Interviewer: The target is a DUF3303 domain-containing protein from Alphaproteobacteria: MLFHVTHTHDYQTCMAHREEARNEFNDGFTKAAAANKVQILATYNNRGRHTRIWILEAPDYHAVDKALEPILKFGNYDIMPVSAM

The starting nanobody, numbered sequentially along its chain, is: QVQLVESGGGLVQAGGSLRLSCAASGSIFSIQEMGWYRQAPGKQREVVATSLYAGSTYYADSVKGRFTISRDNDKNTVDLQMNNLKPEDTADYYCRALVEFRDGIGLAYWGQGTQVTVSS

Predicted starting complex, target first:
Amino acid sequence: MLFHVTHTHDYQTCMAHREEARNEFNDGFTKAAAANKVQILATYNNRGRHTRIWILEAPDYHAVDKALEPILKFGNYDIMPVSAM
Amino acid sequence: QVQLVESGGGLVQAGGSLRLSCAASGSIFSIQEMGWYRQAPGKQREVVATSLYAGSTYYADSVKGRFTISRDNDKNTVDLQMNNLKPEDTADYYCRALVEFRDGIGLAYWGQGTQVTVSS
């Protein structure tokens, strides 16, 4: 199943200039994704909106939710099932 | 454009070893994740091992202690040392990289695969 997932955060908690937090965010998600059979197909940023977008392939919503668990502390997430056209 | 080229597959007896190599080329700002997946006939593709952005690694439980992933950031290569091979390791092995470009876009790329056959 394909998912469009949006991460958003507050400007005060932005990781853009905080190398250790950025590394924890990126490695936390990619490791948990691998462990839960979630593949990251694409990543997009909108820095002005403090937003990261992922396109994911995963077996179900539960797998995506589990992959996000290590990074829930970094912001808010919107998980949307999608289909390719 | 980014290309991944795998090498090192082949036929080996159980208990033997193989080393797979994958090289990424193209316009690359950084590689967020680079690793190996495999697919046996009639089965879903599964992760084998990955080298993550900050240098940590992930291994599937079925290969822990037998397989070692290593990455060369200067050459944009990832190798998989496979020791004590078993017939259940027989599969097509695919290199995958999550590549970041200067504009902040990340895209996943796959190699064409290399066959590993482990005979009993």

Designer: Every structure and binding outcome here is predicted, not measured.

Interviewer: The first trial makes Tyr53His and Tyr58Ile in the binder's CDR2. Tyr53 touches the target's Asn23 and hydrogen-bonds through its backbone to Asp27, while Tyr58 rests on target Ala34 and Ala35. Does the variant hold on more tightly?

Designer: Seemingly not; its predicted grip loosens, and no reliable pose emerges. Those target residues are helical, and a broad ring may cover the small alanines better than isoleucine, though either replacement could be responsible.

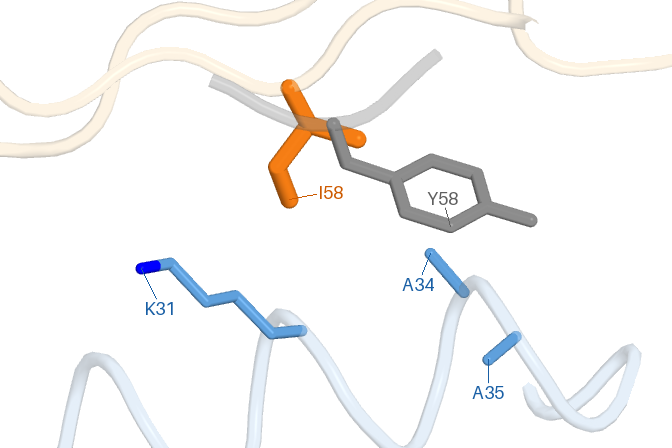
Tyr58Ile beside target Lys31, Ala34 and Ala35, with the old side chain gray, the new one orange and target residues blue. Throughout, dashed lines are the polar contacts of just the one model drawn; the text goes by what most predictions agree on, which may be fewer bonds.

Interviewer: Next come Tyr58Lys and, in CDR3, Gly106Ser. Gly106 makes a backbone-to-backbone hydrogen bond with Thr43 on a target strand. Does complementarity improve?

Designer: No, predicted binding worsens sharply, with no dependable pose. Lysine puts a charge by the nonpolar alanines, and serine may crowd the backbone pairing.

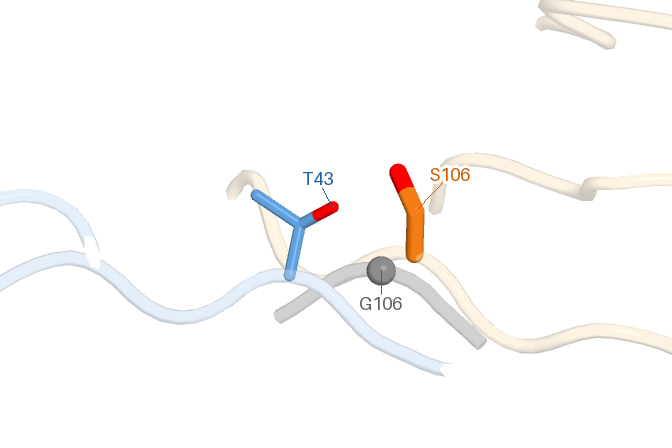
Gly106Ser beside target Thr43.

Interviewer: What about Ser56Asn with Gly106Asn? Ser56, in CDR2, only grazes target Asp27, and Gly106 bonds to Thr43. Does the nanobody bind better?

Designer: No, it is predicted to bind far worse, and its placement is uncertain. Ser56 has little contact to lose, so I suspect the glycine replacement, without being able to separate them.

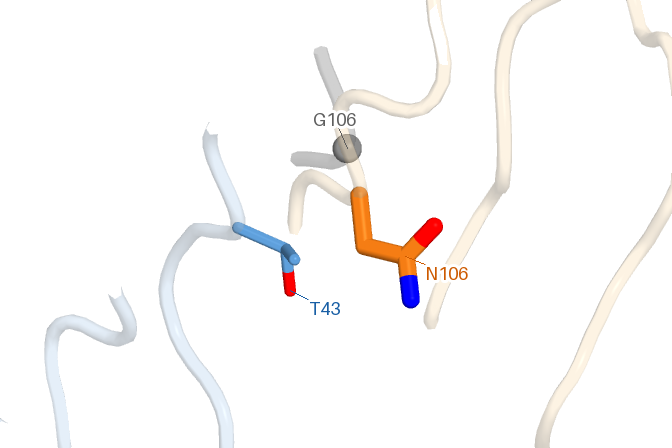
Gly106Asn beside target Thr43.

Interviewer: In CDR3, Leu98 lies against target Ile40, and Ile105 against target Tyr44. Do Leu98Ile and Ile105Leu undermine what the incumbent, the best design so far, does well?

Designer: Yes, severely in the prediction, which settles on no pose. Both side chains stay hydrophobic and keep their size, but their branch points move. Shape may therefore matter along this strand.

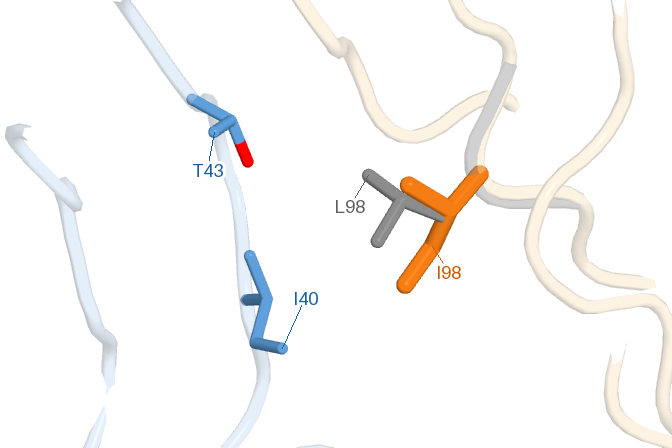
Leu98Ile, laid onto the earlier design's pose, with target Ile40 and Thr43.

Interviewer: Now Tyr58Ile comes with Arg96Val. Tyr58 covers the target's alanines, and Arg96, in CDR3, hydrogen-bonds to the backbone of target Ile40. Is the hold tighter?

Designer: Seemingly not; the modelled grip loosens greatly and the pose is unresolved. Valine's side chain cannot make that hydrogen bond, which may explain why this fares worse than Tyr58Ile did with Tyr53His.

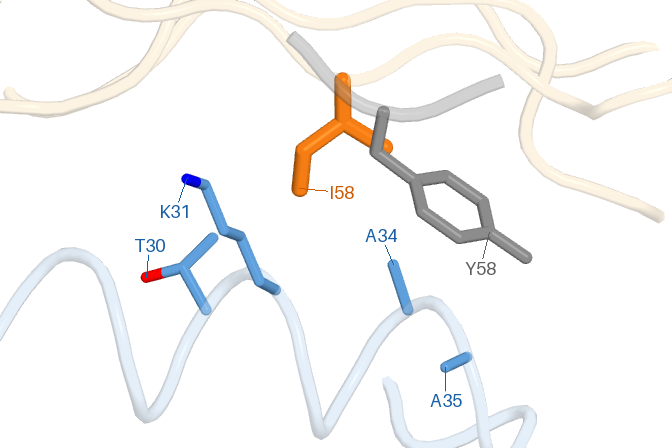
Tyr58Ile with target Thr30, Lys31, Ala34 and Ala35.

Interviewer: Tyr53Asp and Gly106Asn replace the binder residues that meet Asn23 and Asp27 on the helix and Thr43 on the strand. Do they improve the fit?

Designer: No, computed binding worsens greatly, without a trustworthy pose. The new aspartate could repel the target's Asp27, but Gly106Asn has already appeared in a poor variant and might suffice.

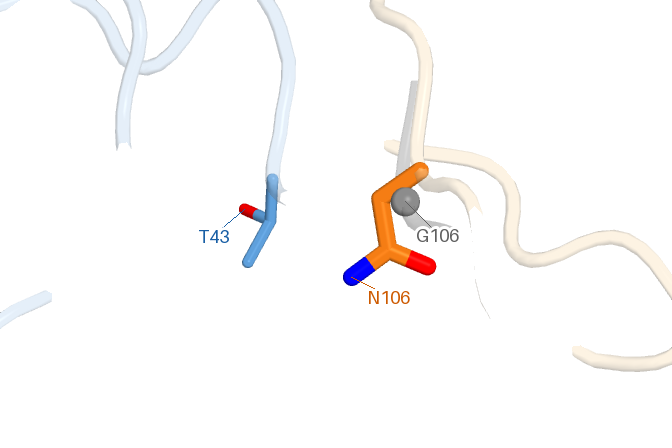
Gly106Asn next to target Thr43.

Interviewer: Take Tyr53His with Tyr58Leu, changing the rings at target Asn23 and at Ala34 and Ala35. Is binding better?

Designer: No, it is predicted to be worse, again with no clear pose. Leucine does no evident good where isoleucine stood in the first trial. Both variants share Tyr53His, so the cause stays open.

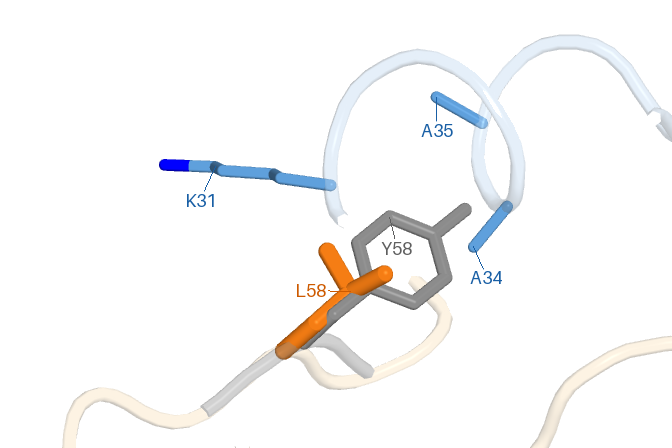
Tyr58Leu with target Lys31, Ala34 and Ala35.

Interviewer: In CDR2, Leu52 leans on target Thr30 and Lys31. Ala54 touches target Asn23 and bonds through its backbone to Asp27. Do Leu52Asp and Ala54His undermine the incumbent?

Designer: Yes, heavily, according to the prediction, and no convincing pose remains. Aspartate might pair with Lys31, but it also brings negative charge near Asp27. Histidine may be too bulky where the loop hugs the helix.

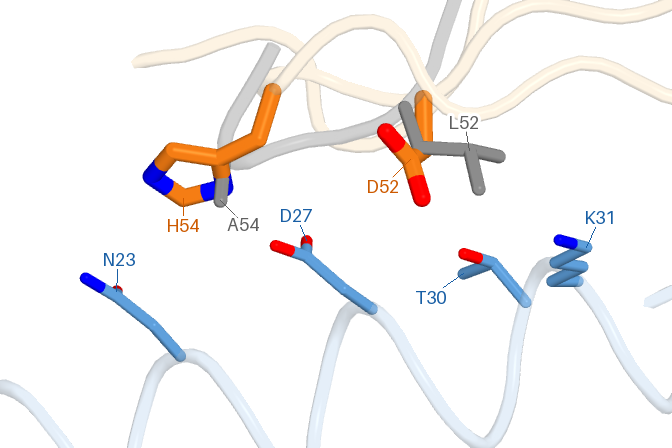
Leu52Asp and Ala54His with target Asn23, Asp27, Thr30 and Lys31.

Interviewer: Then Leu52Arg and Ile105Tyr, where the old side chains meet target Thr30 and Lys31, and Tyr44, respectively. Does this variant grip more tightly?

Designer: Seemingly not; the expected grip is far looser, with no settled pose. Arginine brings length and positive charge near Lys31, and tyrosine may overfill the space beside Tyr44.

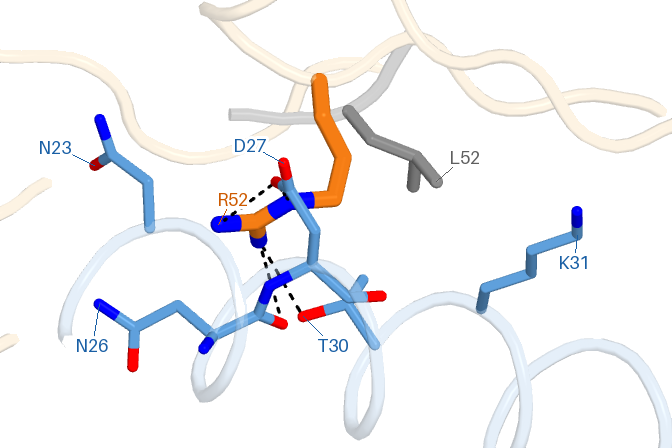
Leu52Arg with target Asn23, Asn26, Asp27, Thr30 and Lys31.

Interviewer: Ser56Arg and Thr57Tyr alter CDR2 residues that merely brush target Asp27 and Lys31, respectively. Does complementarity improve?

Designer: No, predicted binding is essentially unchanged, so the incumbent stays. Arg56 still only grazes Asp27 despite their opposite charges, and Tyr57 finds no stable contact. The binder's Glu33 gains packing and a hydrogen bond with Thr30, and its Val47 reaches Ala34, while Tyr58 loses Ala35. Those shifts may cancel out.

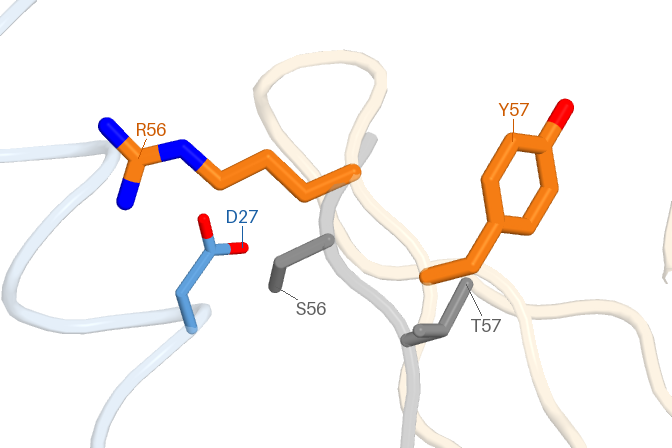
Ser56Arg and Thr57Tyr with target Asp27.

Interviewer: Back in CDR3, Leu98 sits against target Ile40 and Leu107 against target Ala42. Does the nanobody bind better with Leu98Trp and Leu107Ile?

Designer: No, far worse in the model, which cannot place it reliably. Tryptophan may be too large, and isoleucine's branching next to the backbone could disturb the neighboring strand pairing.

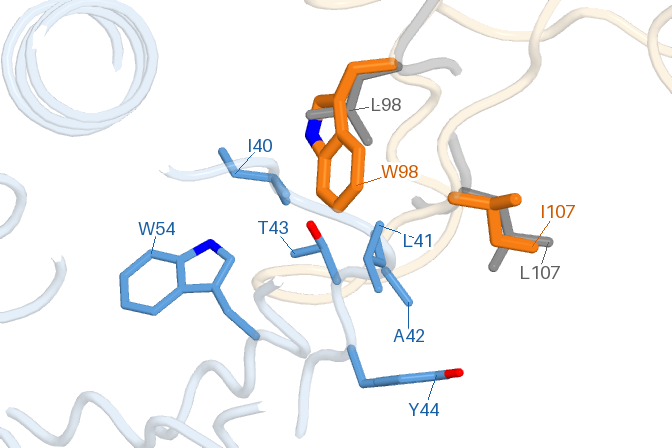
Leu98Trp and Leu107Ile, laid onto the earlier design's pose, with target Ile40, Leu41, Ala42, Thr43, Tyr44 and Trp54.

Interviewer: Glu33, in CDR1, lightly touches target Thr30, while Leu52 rests on Thr30 and Lys31. Do Glu33His and Leu52Pro undermine the incumbent?

Designer: Yes, predicted binding falls steeply, and the pose is uncertain. Proline restricts the backbone and could distort the loop facing Asp27, although histidine may contribute too.

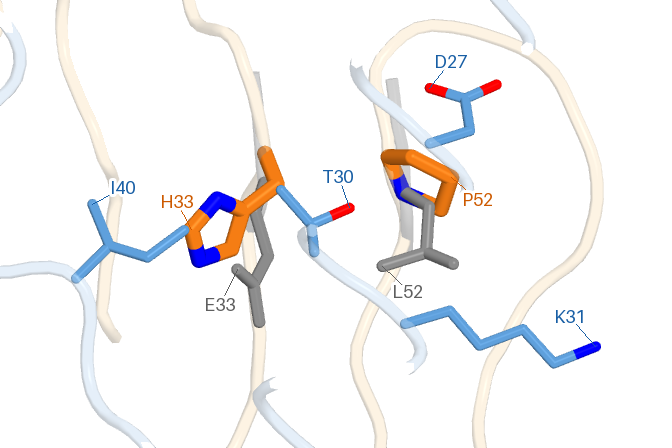
Leu52Pro and Glu33His with target Asp27, Thr30, Lys31 and Ile40.

Interviewer: Next are Gln32Leu and Ile105Val. Gln32, in CDR1, skims target Asn26, and Ile105 lies against Tyr44. Is the hold tighter?

Designer: Seemingly yes; predicted binding improves, and this becomes the incumbent. Leu32 has no steady target contact, while Val105 keeps Tyr44. Elsewhere, binder Val47 gains Ala34 and Tyr58 gains Lys31. Valine retains isoleucine's branching with less bulk, unlike leucine or tyrosine, and may let the binder settle better. Neither replacement can take sole credit.

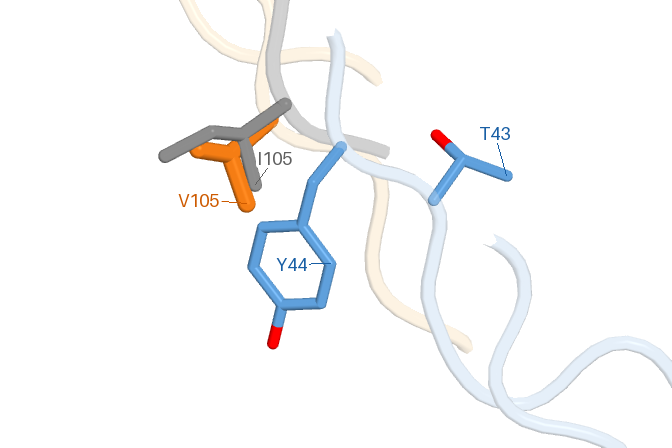
Ile105Val with target Thr43 and Tyr44.

Interviewer: On that new incumbent come Tyr58Lys and Gly106Leu. Tyr58 now covers target Lys31, Ala34 and Ala35, and Gly106 hydrogen-bonds with Thr43. Does the fit improve?

Designer: No, modelled binding worsens sharply, with no credible pose. The new lysine could repel Lys31. Polar and nonpolar replacements for Gly106 have now both accompanied large losses, suggesting there is little room for a side chain.

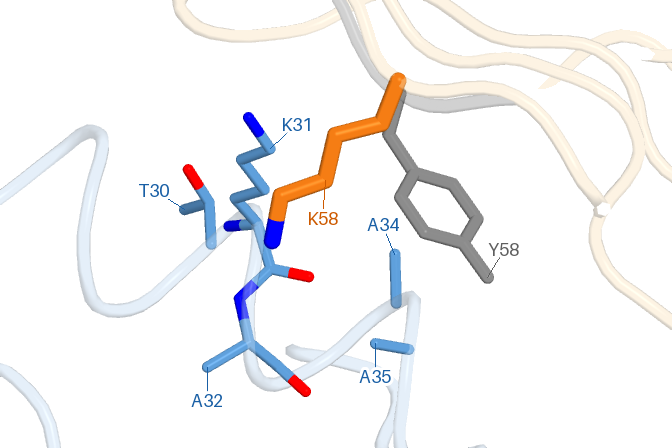
Tyr58Lys, laid onto the earlier design's pose, with target Thr30, Lys31, Ala32, Ala34 and Ala35.

Interviewer: Consider Leu52Tyr with Tyr58Gly. In the incumbent, Leu52 touches target Asp27, Thr30 and Lys31, and Tyr58 spans Lys31 and the alanines. Is binding better?

Designer: No, it is predicted to be worse. Tyr52 keeps Thr30 and Lys31 but loses Asp27, and Gly58 makes no lasting contact. In the binder's framework, Val47 loses Ala34 and Trp110 loses target Gln39. A ring at 52 apparently does not make up for removing the one at 58.

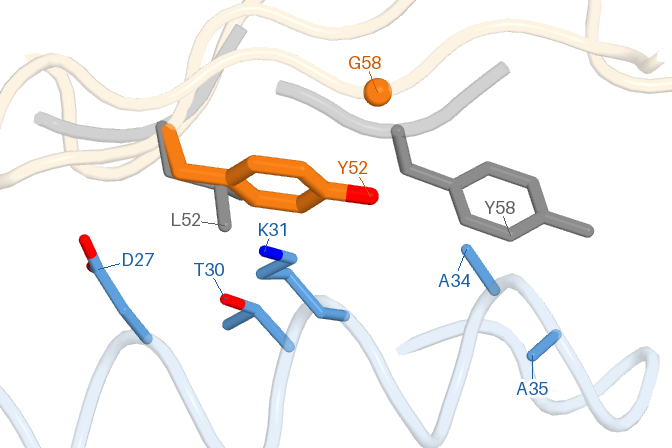
Leu52Tyr and Tyr58Gly with target Asp27, Thr30, Lys31, Ala34 and Ala35.

Interviewer: Now Leu52Gly and Ser56Ala. Leu52 lies on target Asp27, Thr30 and Lys31, and Ser56 just reaches Asp27. Do they undermine the incumbent?

Designer: No, they build on it, with a large predicted gain, and both are kept. Gly52 only brushes Asp27 and Thr30, but Ala56 nestles against Asp27 and Lys31. The backbones of Ala56 and binder Gly55 now hydrogen-bond to Asp27, and that of Thr57 to Lys31. The contacts of Val47 with Ala34, Tyr58 with Lys31 and Trp110 with Gln39 disappear.

Removing bulk probably lets the loop close around Asp27, whose carboxylate suits backbone NH groups. Aspartate, arginine, proline and tyrosine at 52 may all leave too little room or flexibility. Still, glycine and alanine arrive together, so their shares are unknown.

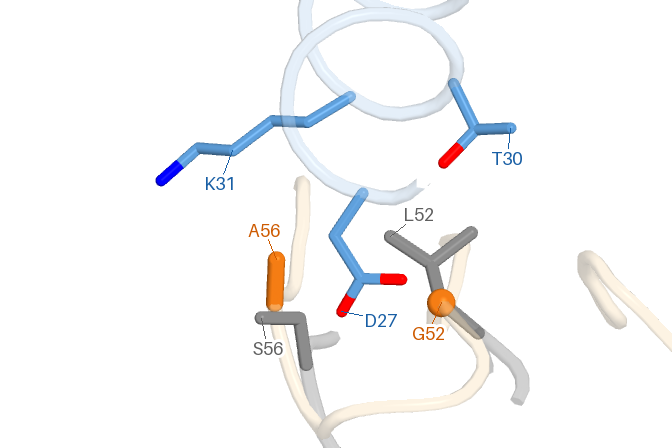
Leu52Gly and Ser56Ala with target Asp27, Thr30 and Lys31.

Interviewer: Which design comes out best overall?

Designer: That one, carrying Gln32Leu, Leu52Gly, Ser56Ala and Ile105Val. It has a confidently modelled interface and is predicted to bind far better than the start. Its sequence is: QVQLVESGGGLVQAGGSLRLSCAASGSIFSILEMGWYRQAPGKQREVVATSGYAGATYYADSVKGRFTISRDNDKNTVDLQMNNLKPEDTADYYCRALVEFRDGVGLAYWGQGTQVTVSS

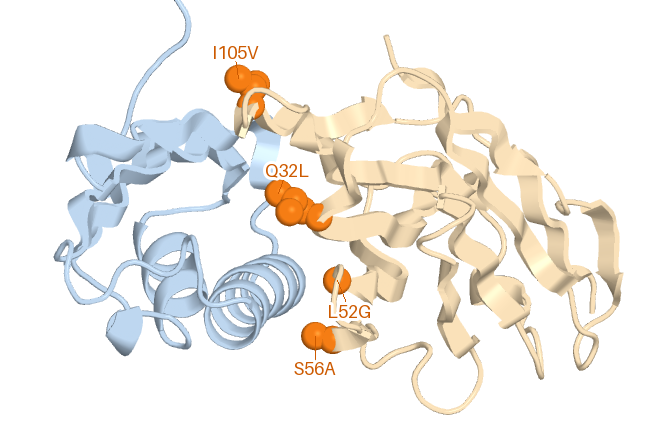
The final complex, target pale blue and binder pale orange, with side chains that differ from the start as orange spheres.

Interviewer: So what does this target want from a binder?

Designer: The predictions favor close backbone contact in two places. On the helix, target Asp27 takes hydrogen bonds from the backbone of binder residues 53 to 56, and Lys31 bonds to the backbone of Thr57. Small residues suit that loop, namely Gly52, Ala54, Gly55 and Ala56. Tyr53 is worth keeping, as is Tyr58's ring over Ala34 and Ala35, with binder Glu33 against Thr30 and Thr50 against Ala34.

Along the strand, the binder's Gly104, Gly106 and Ala108 hydrogen-bond through their backbones to target Asn45, Thr43 and Leu41, and Arg96 bonds to the backbone of Ile40. Moderately sized hydrophobic side chains supply the packing, with Leu98 on Ile40, Val105 on Tyr44 and Leu107 on Ala42.

The predictions discourage any side chain at binder position 106, bulk, charge or proline at 52, large rings at 98 or 105, and giving up Tyr58 or Arg96. Since every trial pairs its replacements, each of these preferences remains an inference.